User: The target is a DUF4440 domain-containing protein from Panagrolaimus.

Target sequence: MTFSKEEAEKVKKHFHDETMKYFMAKDVKGLTSLYHPDAVLIHQGKWCAYGTDEISKKNEEIVNMTWDFDIKEVSTEATGDGKFVVHKSEFTGKQDPSKKGWFAQIYMKGEDGKYLIVHDIFSM

Starting minibinder: ELSFEEIEELAKNAKDPIDFIAVLYALLRDDKEYRKEVYKILSKEDLDEDDEKELYKIAKKILKKKGSKISEEALEYALDQLFKFIN

The two are predicted to dock like this:
């Protein structure tokens, strides 16, 4: 009865789809709603945002970035009970290969059964 | 949202590398006194062995503060897995 790889991939796909939806709509509130109130968002080497107020301010900047990237999954795994799902991907600009990086996210299952991002780090 | 008791339960049941990453994340995120110092290190562009040793020292301080039974060996392993994950 272990939380499966397929189930972990569904959780990751949910966050991918929601992130793309909110990003394309430039929906800062939507993007921020994906984060746990005590989450951390890290731009490696640049800044760190703690909690949804600081994360929202960073998302105002992030939604205005040009996102035309190929994304390659590196890994998506879960704890056996499904409490945490950990995901890492790499990305490369479709028109500019020098725009490349990676991101890693941890999703935590709440008491209501919904996942939220609790840790989000990217390098670019 | 996770109590320290829940963090220790996760540690007791940890089997795979991902379990240890989850335990370490929960431990390091929970403590407001050390959180800023932790994320100052984790936000560095190039993390190295000295950074891992510093995070280890911080994690030990948190465990001591909480009176934790989580072993030093489990903590070292968890840090190694976290560094592989974010590098």
């Amino acid at each position: 009865m272990t939380f499966s790889k397929e189930e972990a991939e569904k959780v990751k796909k949910h966050f991918h789809d929601e992130t793309m939806k909110y990003f394309m709509a430039k929906d800062v509130k939507g993007l921020t709603s994906l984060y746990h109130p005590d989450a951390v968002l890290i731009h490696q080497g640049k800044w760190c945002a703690y909690g949804t107020d600081e994360i929202s301010k960073k998302n105002e900047e992030i939604v205005n970035m040009t996102w035309d990237f190929d994304i390659k999954e590196v890994s998506t795994e879960a704890t056996g009970d499904g409490k945490f799902v950990v995901h890492k991907s790499e990305f490369t600009g479709k028109q500019d290969p020098s725009k490349k990086g990676w991101f890693a996210q941890i999703y935590m299952k709440g008491e209501d059964g919904k996942y939220l991002i609790v840790h989000d780090i990217f390098s670019m | 949202e996770l109590s320290f008791e829940e963090i220790e339960e996760l540690a007791k049941n940890a089997k795979d590398p991902i379990d240890f990453i989850a335990v370490l994340y929960a431990l390091l995120r929970d403590d407001k006194e050390y959180r800023k110092e932790v994320y100052k290190i984790l936000s560095k562009e190039d993390l190295d062995e000295d950074d891992e040793k510093e995070l280890y020292k911080i994690a030990k301080k948190i465990l001591k503060k909480k009176g934790s039974k989580i072993s030093e060996e489990a903590l070292e392993y968890a840090l190694d897995q976290l560094f592989k994950f974010i590098n």

Expert: All structures and binding effects discussed here are computed predictions, not laboratory measurements.

User: The first trial changes the binder with I18E, R29V, L47F and F85D. What happens?

Expert: Predicted binding is reduced, and the starting design stays the running best. Originally, the binder's Ile18 rests against the target's Glu77, Ala78 and Val86, and its Phe85 against Val86, His87 and Ala104. Acids may suit these partly nonpolar spots poorly, but the variant has no reliable placement, and no single change can be blamed.

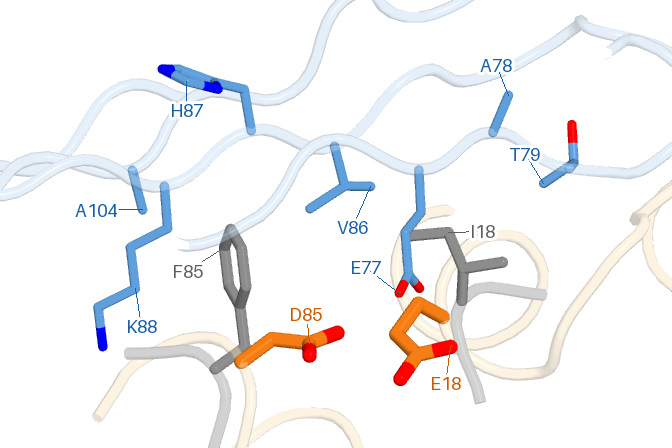
F85D and I18E overlaid on the earlier pose near the target's Glu77, Val86 and Ala104, with old side chains gray, new ones orange and target residues blue. In every panel, a dashed line is a polar contact in that particular model; the description keeps to bonds found in a majority of the models.

User: What about I18V alone?

Expert: The modelled interaction gets much stronger, making this the running best. Val18, in the binder's second helix, keeps the same three partners. Binder Ile21 now reaches target Val86, while binder Glu1 leaves target Met108. Shedding one carbon may let the helix settle more snugly against the target's strands.

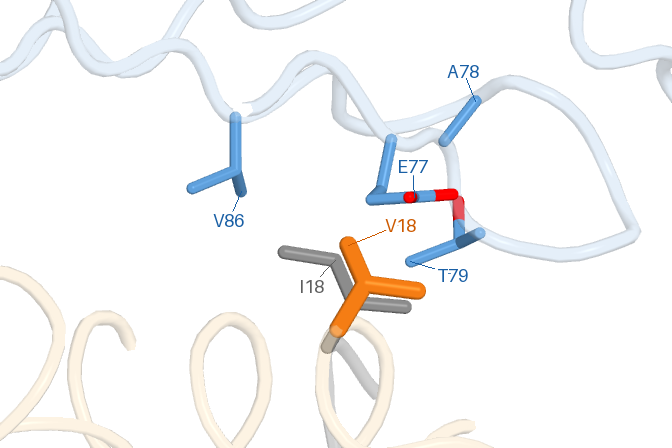
I18V beside the target's Glu77, Ala78 and Val86.

User: And F85L?

Expert: The modelled interface improves, and the change is kept. In the fifth helix, Leu85 retains packing on the target's Val86, Lys88 and Ala104 and a backbone hydrogen bond to Lys88, but gives up His87 and Ile106. Elsewhere, binder Arg29 trades its hydrogen bond to target Asp38 for a salt bridge, and the binder's Ile21 and Asn87 lose contacts. Leucine may simply fit better than the bulkier ring.

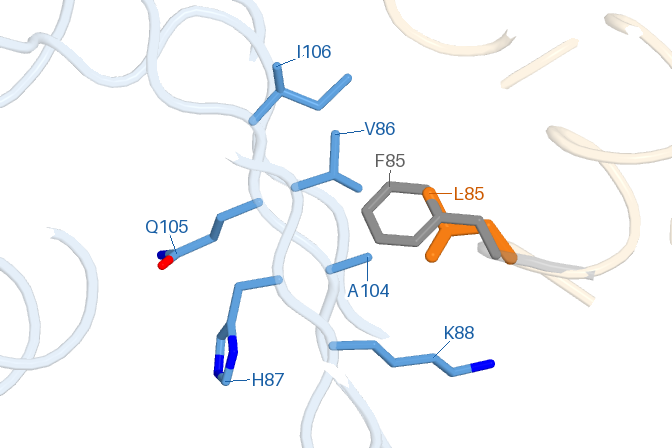
F85L among the target's Val86, Lys88, Ala104 and Ile106.

User: What does L85E do?

Expert: Predicted binding is sharply reduced, with no dependable pose, so Leu85 stays. Glutamate could in principle pair with the target's Lys88, but the cost of burying a charge against its Val86 and Ala104 probably dominates.

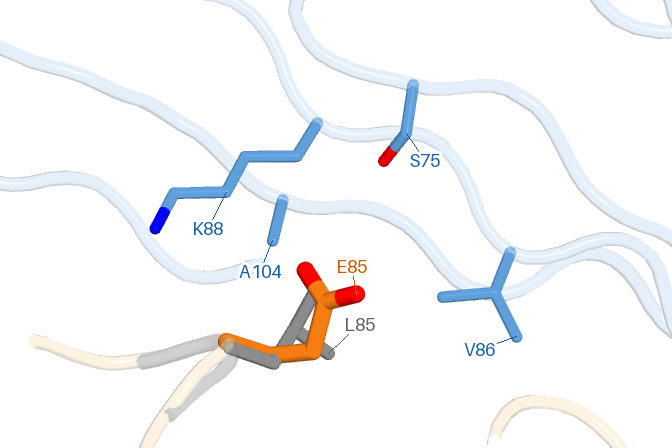
L85E near the target's Val86, Lys88 and Ala104.

User: How do Y25T, R29L, S43G and L82F fare together?

Expert: The modelled interaction gets stronger, and all four carry forward. In the second helix, Thr25 keeps the target's Phe84 and Ile106 but releases Val118 and His119. Leu29 replaces the salt bridge with packing against the target's Asp38, Met108 and Val118. Binder Gly43 preserves a backbone hydrogen bond to target Gly45, and binder Phe82 grazes target Ile106 and His119. Leucine plausibly suits that largely greasy patch, though the credit cannot be divided.

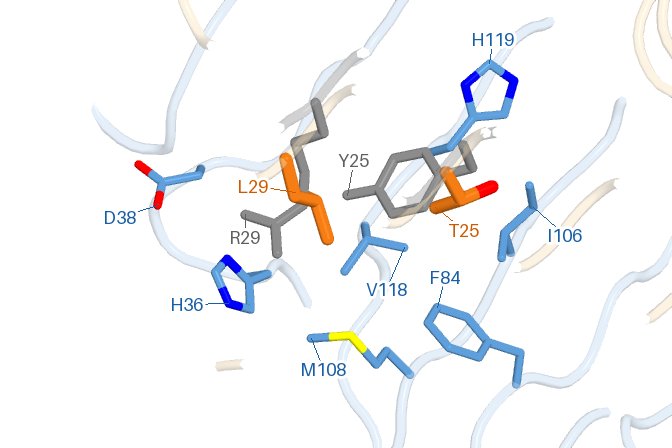
Y25T and R29L facing the target's Asp38, Phe84, Ile106, Met108 and Val118.

User: What comes of E45L?

Expert: Predicted binding is essentially unchanged, so the running best stands. This binder loop residue only brushes the target's Gln44 and Gly45, and leucine adds just a faint touch on Ser123, probably burying too little to matter.

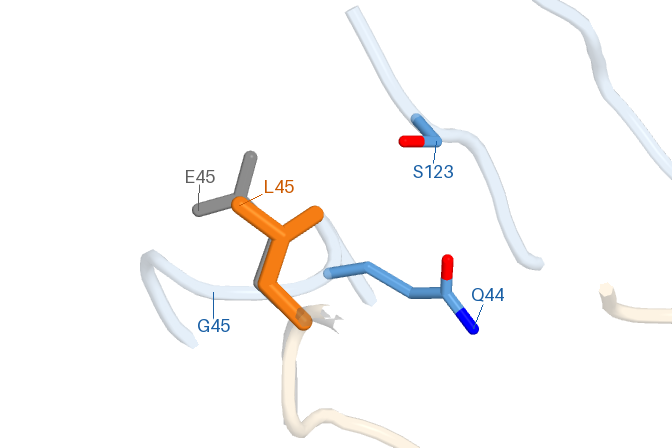
E45L near the target's Gln44, Gly45 and Ser123.

User: Suppose L2Y, V18F, Y39F and L42M are combined?

Expert: The modelled interface deteriorates badly, and the set is dropped. In the running best, binder Leu2 lies on the target's Lys83 and Phe84, and binder Tyr39 on Val40 and Tyr50. The variant cannot be placed with confidence. Crowding by Phe18 is one suspect, since valine outdoes even isoleucine there.

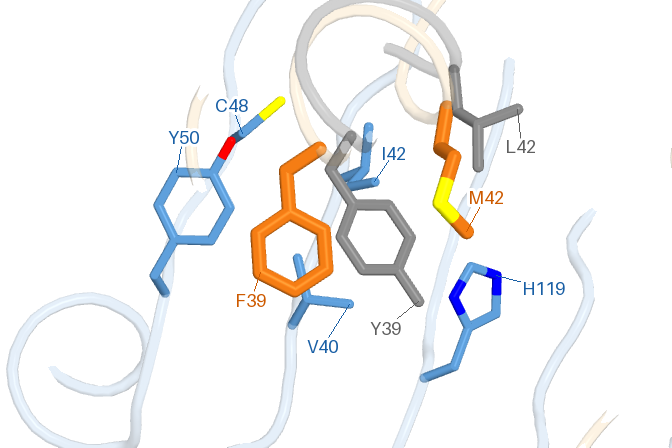
Y39F and L42M overlaid on the earlier pose, near the target's Val40, Ile42 and Tyr50.

User: How about L10M, Y39N, I86V and N87Q?

Expert: Predicted binding is improved, giving a new running best. In the third helix, Asn39 keeps the target's Val40 and Tyr50, adds Ile42 and hydrogen-bonds to His119. The binder's Val86 adds target Ile121 to its packing on Trp102, while its Met10 and Gln87 keep their predecessors' contacts. The binder's Lys36 and Leu42 also gain backbone hydrogen bonds to target Tyr50 and Gln44. A smaller residue at 39 may let that helix approach more closely, but it is not tested alone.

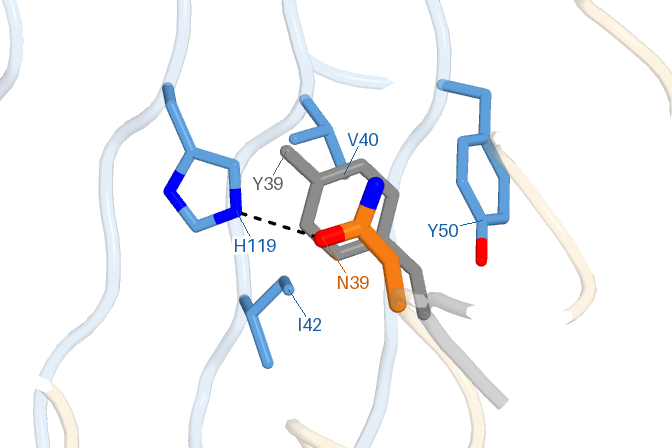
Y39N among the target's Val40, Ile42, Tyr50 and His119.

User: What is the effect of K32F?

Expert: The modelled interaction holds about level, and Lys32 stays. This binder loop lysine forms a salt bridge with target Asp38, whereas phenylalanine merely skims target Tyr50. The bridge seems to be worth little, as is common for charge pairs near water.

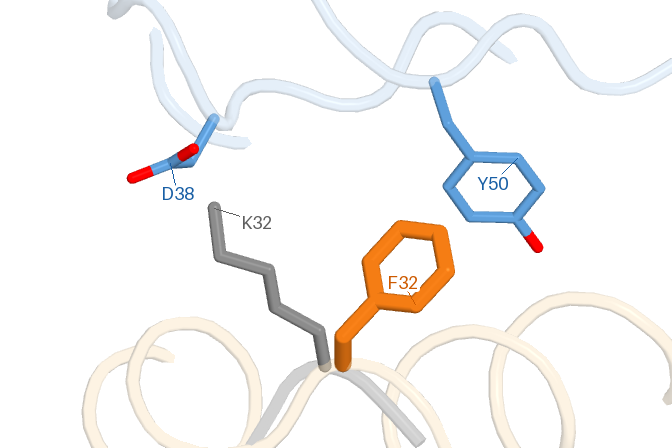
K32F with the target's Asp38 and Tyr50.

User: And the charge reversal E52K?

Expert: It leaves predicted binding about the same and is not kept. Neither side chain at this spot in the binder's fourth helix makes lasting contact with the target, which probably explains the indifference.

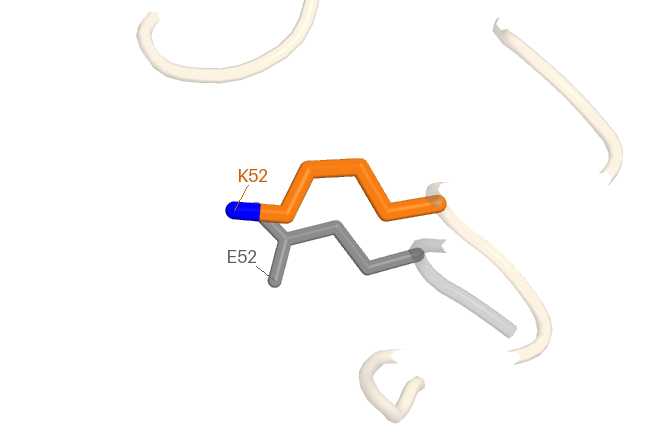
E52K, with no target residue close enough to show.

User: What happens with V86H?

Expert: The modelled interface is no better or worse, so the binder keeps Val86. Histidine retains the backbone hydrogen bond to target Gln44 and the packing on Ile121, leaves Trp102 and hydrogen-bonds to His119. Meanwhile, binder Asn39 loses its own bond to that histidine, so the gains and losses may cancel.

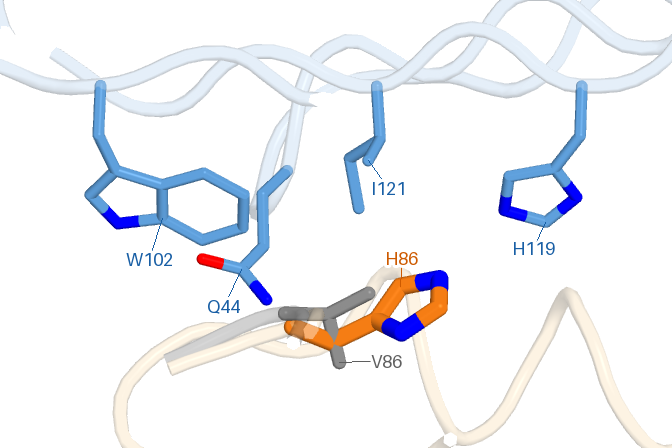
V86H among the target's Gln44, Trp102, His119 and Ile121.

User: What about M10I, I21V, E45L and K84Q?

Expert: The modelled interaction gets far weaker, no convincing pose emerges, and none is adopted. Beforehand, the binder's Met10 leans on target Phe84 and its Ile21 on target Val86, while the other two positions hardly meet the target. E45L is neutral alone in an earlier design, so disturbed packing at 10 or 21 is a reasonable but unproven explanation.

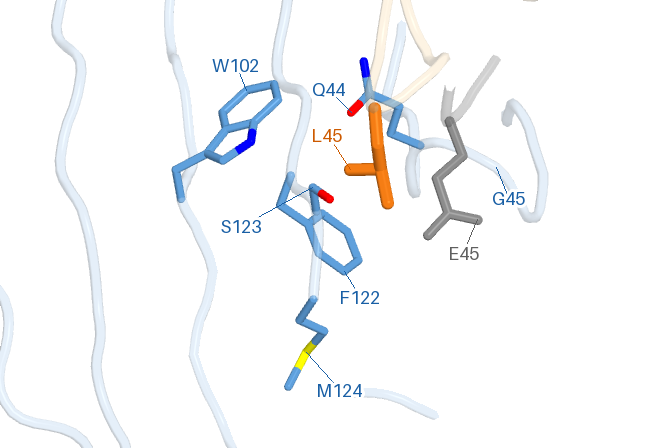
E45L overlaid on the earlier pose, near the target's Gln44, Gly45 and Ser123.

User: And V18Y, R35M, F82G and K84W?

Expert: Predicted binding is greatly reduced, and the running best is retained. With no trustworthy pose, the cause is uncertain. Tyrosine may overfill the binder's position 18, and glycine may loosen the fifth helix while removing Phe82's packing on the target's Ile106 and His119. Methionine also removes binder Arg35's charge beside target Asp38.

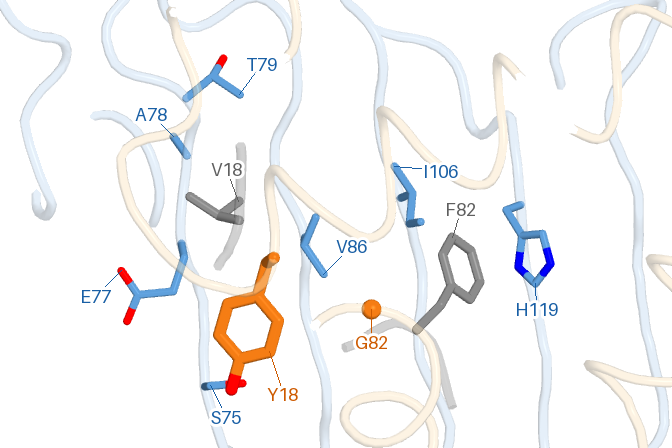
V18Y and F82G overlaid on the earlier pose, near the target's Glu77, Ala78, Val86, Ile106 and His119.

User: How does R35Y do?

Expert: There is no real shift in predicted binding, so Arg35 remains. From the binder's third helix, tyrosine still hydrogen-bonds to the backbone of target Asp38, adds a bond to Val40's backbone, and packs on Val40 and Tyr50 instead of Asp38. The two arrangements appear to serve equally well.

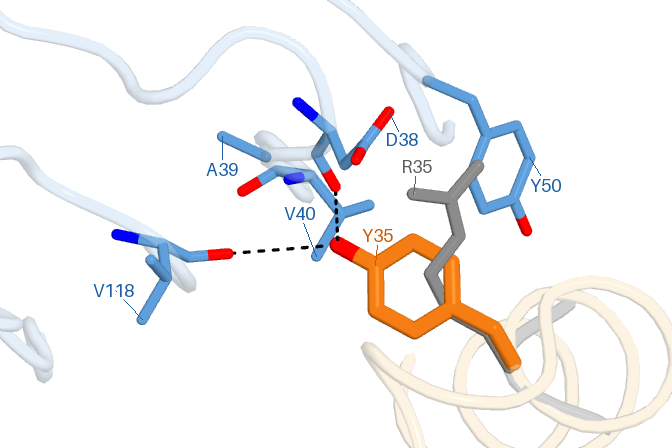
R35Y beside the target's Asp38, Val40 and Tyr50.

User: What does V38A do?

Expert: The modelled interface improves, and this becomes the running best. Neither residue at this third-helix position holds a steady target contact. Binder Glu1 gains a backbone hydrogen bond to target Glu111, and binder Arg35 loses its bond to the backbone of target Asp38. These contacts do not explain the gain, though alanine's preference for helices might.

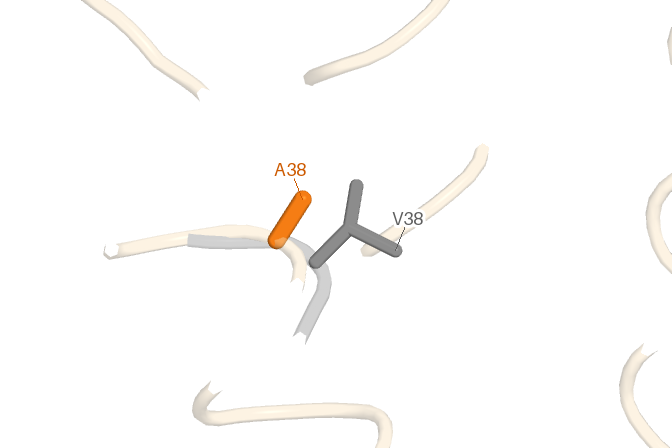
V38A, with no target residue within drawing range.

User: And D16E?

Expert: Predicted binding is about unchanged, and Asp16 stays. Neither acid in this binder loop engages the target. Binder Lys32 loses its salt bridge to target Asp38, again at no evident cost.

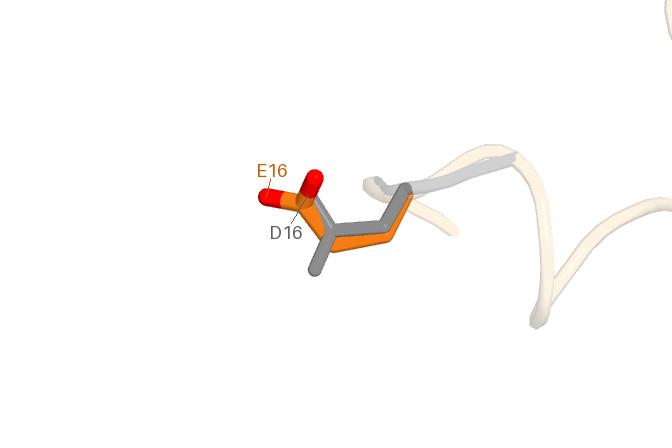
D16E, with no target residue near enough to appear.

User: What about F82L?

Expert: The modelled interaction stays much the same, so Phe82 is retained. Leucine loses the ring's packing on the target's Ile106 and His119, and the Lys32 salt bridge lapses, while binder Val86 regains target Trp102. The ring therefore seems dispensable.

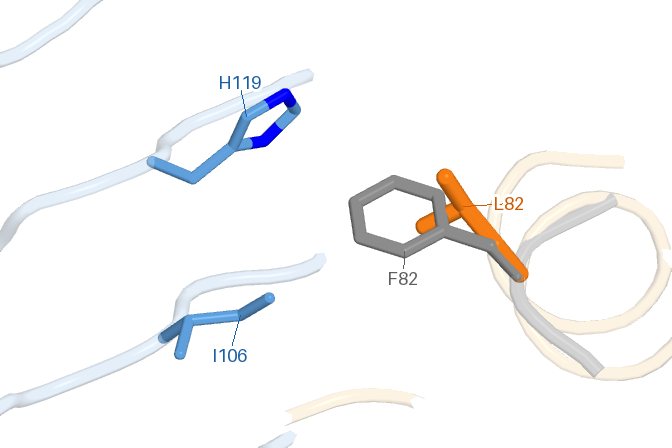
F82L near the target's Ile106 and His119.

User: Which design is best overall, and what does this target want?

Expert: The best carries L10M, I18V, Y25T, R29L, V38A, Y39N, S43G, L82F, F85L, I86V and N87Q. Its predicted binding is greatly improved over the start, with a confidently modelled interface.

Final sequence: ELSFEEIEEMAKNAKDPVDFIAVLTALLLDDKEYRKEANKILGKEDLDEDDEKELYKIAKKILKKKGSKISEEALEYALDQFFKLVQ

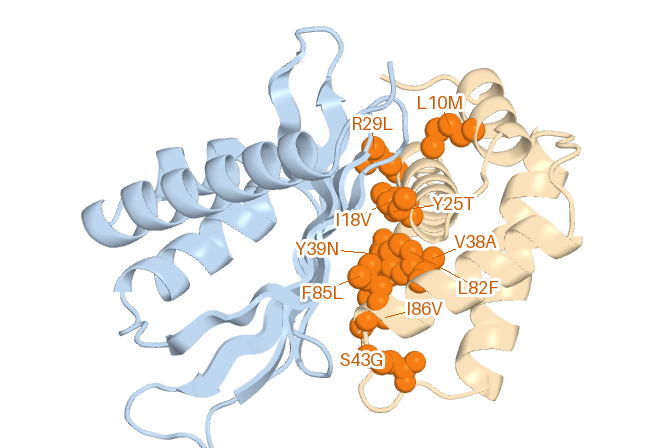
The final complex, with the target pale blue, the binder pale orange and side chains that differ from the start as orange spheres.

The predictions favor modestly sized nonpolar side chains against the target's strands. The clearest cases are valine at binder position 18, against the target's Glu77, Ala78 and Val86, and leucine at 85, against Val86, Lys88 and Ala104. The binder's Leu2, Met10, Ile21, Ala22, Thr25 and Leu29 extend this packing across the target's Phe84, Val86, Ile106, Met108 and Val118.

Binder Asn39 offers a small polar group to target His119, and backbone hydrogen bonds secure the target's Gln44, Gly45, Tyr50 and Lys88. Thr25, Leu29 and Asn39 are supported only as parts of combinations, whereas alanine at 38 helps on its own, apparently indirectly. Binder positions 16, 32, 35, 45, 52, 82 and 86 each tolerate the single change tried.

The predictions argue against an acid at binder position 85 and, less certainly, against acidic or aromatic residues at 18. Overall, they favor a close fit over extra bulk or salt bridges to the target's Asp38.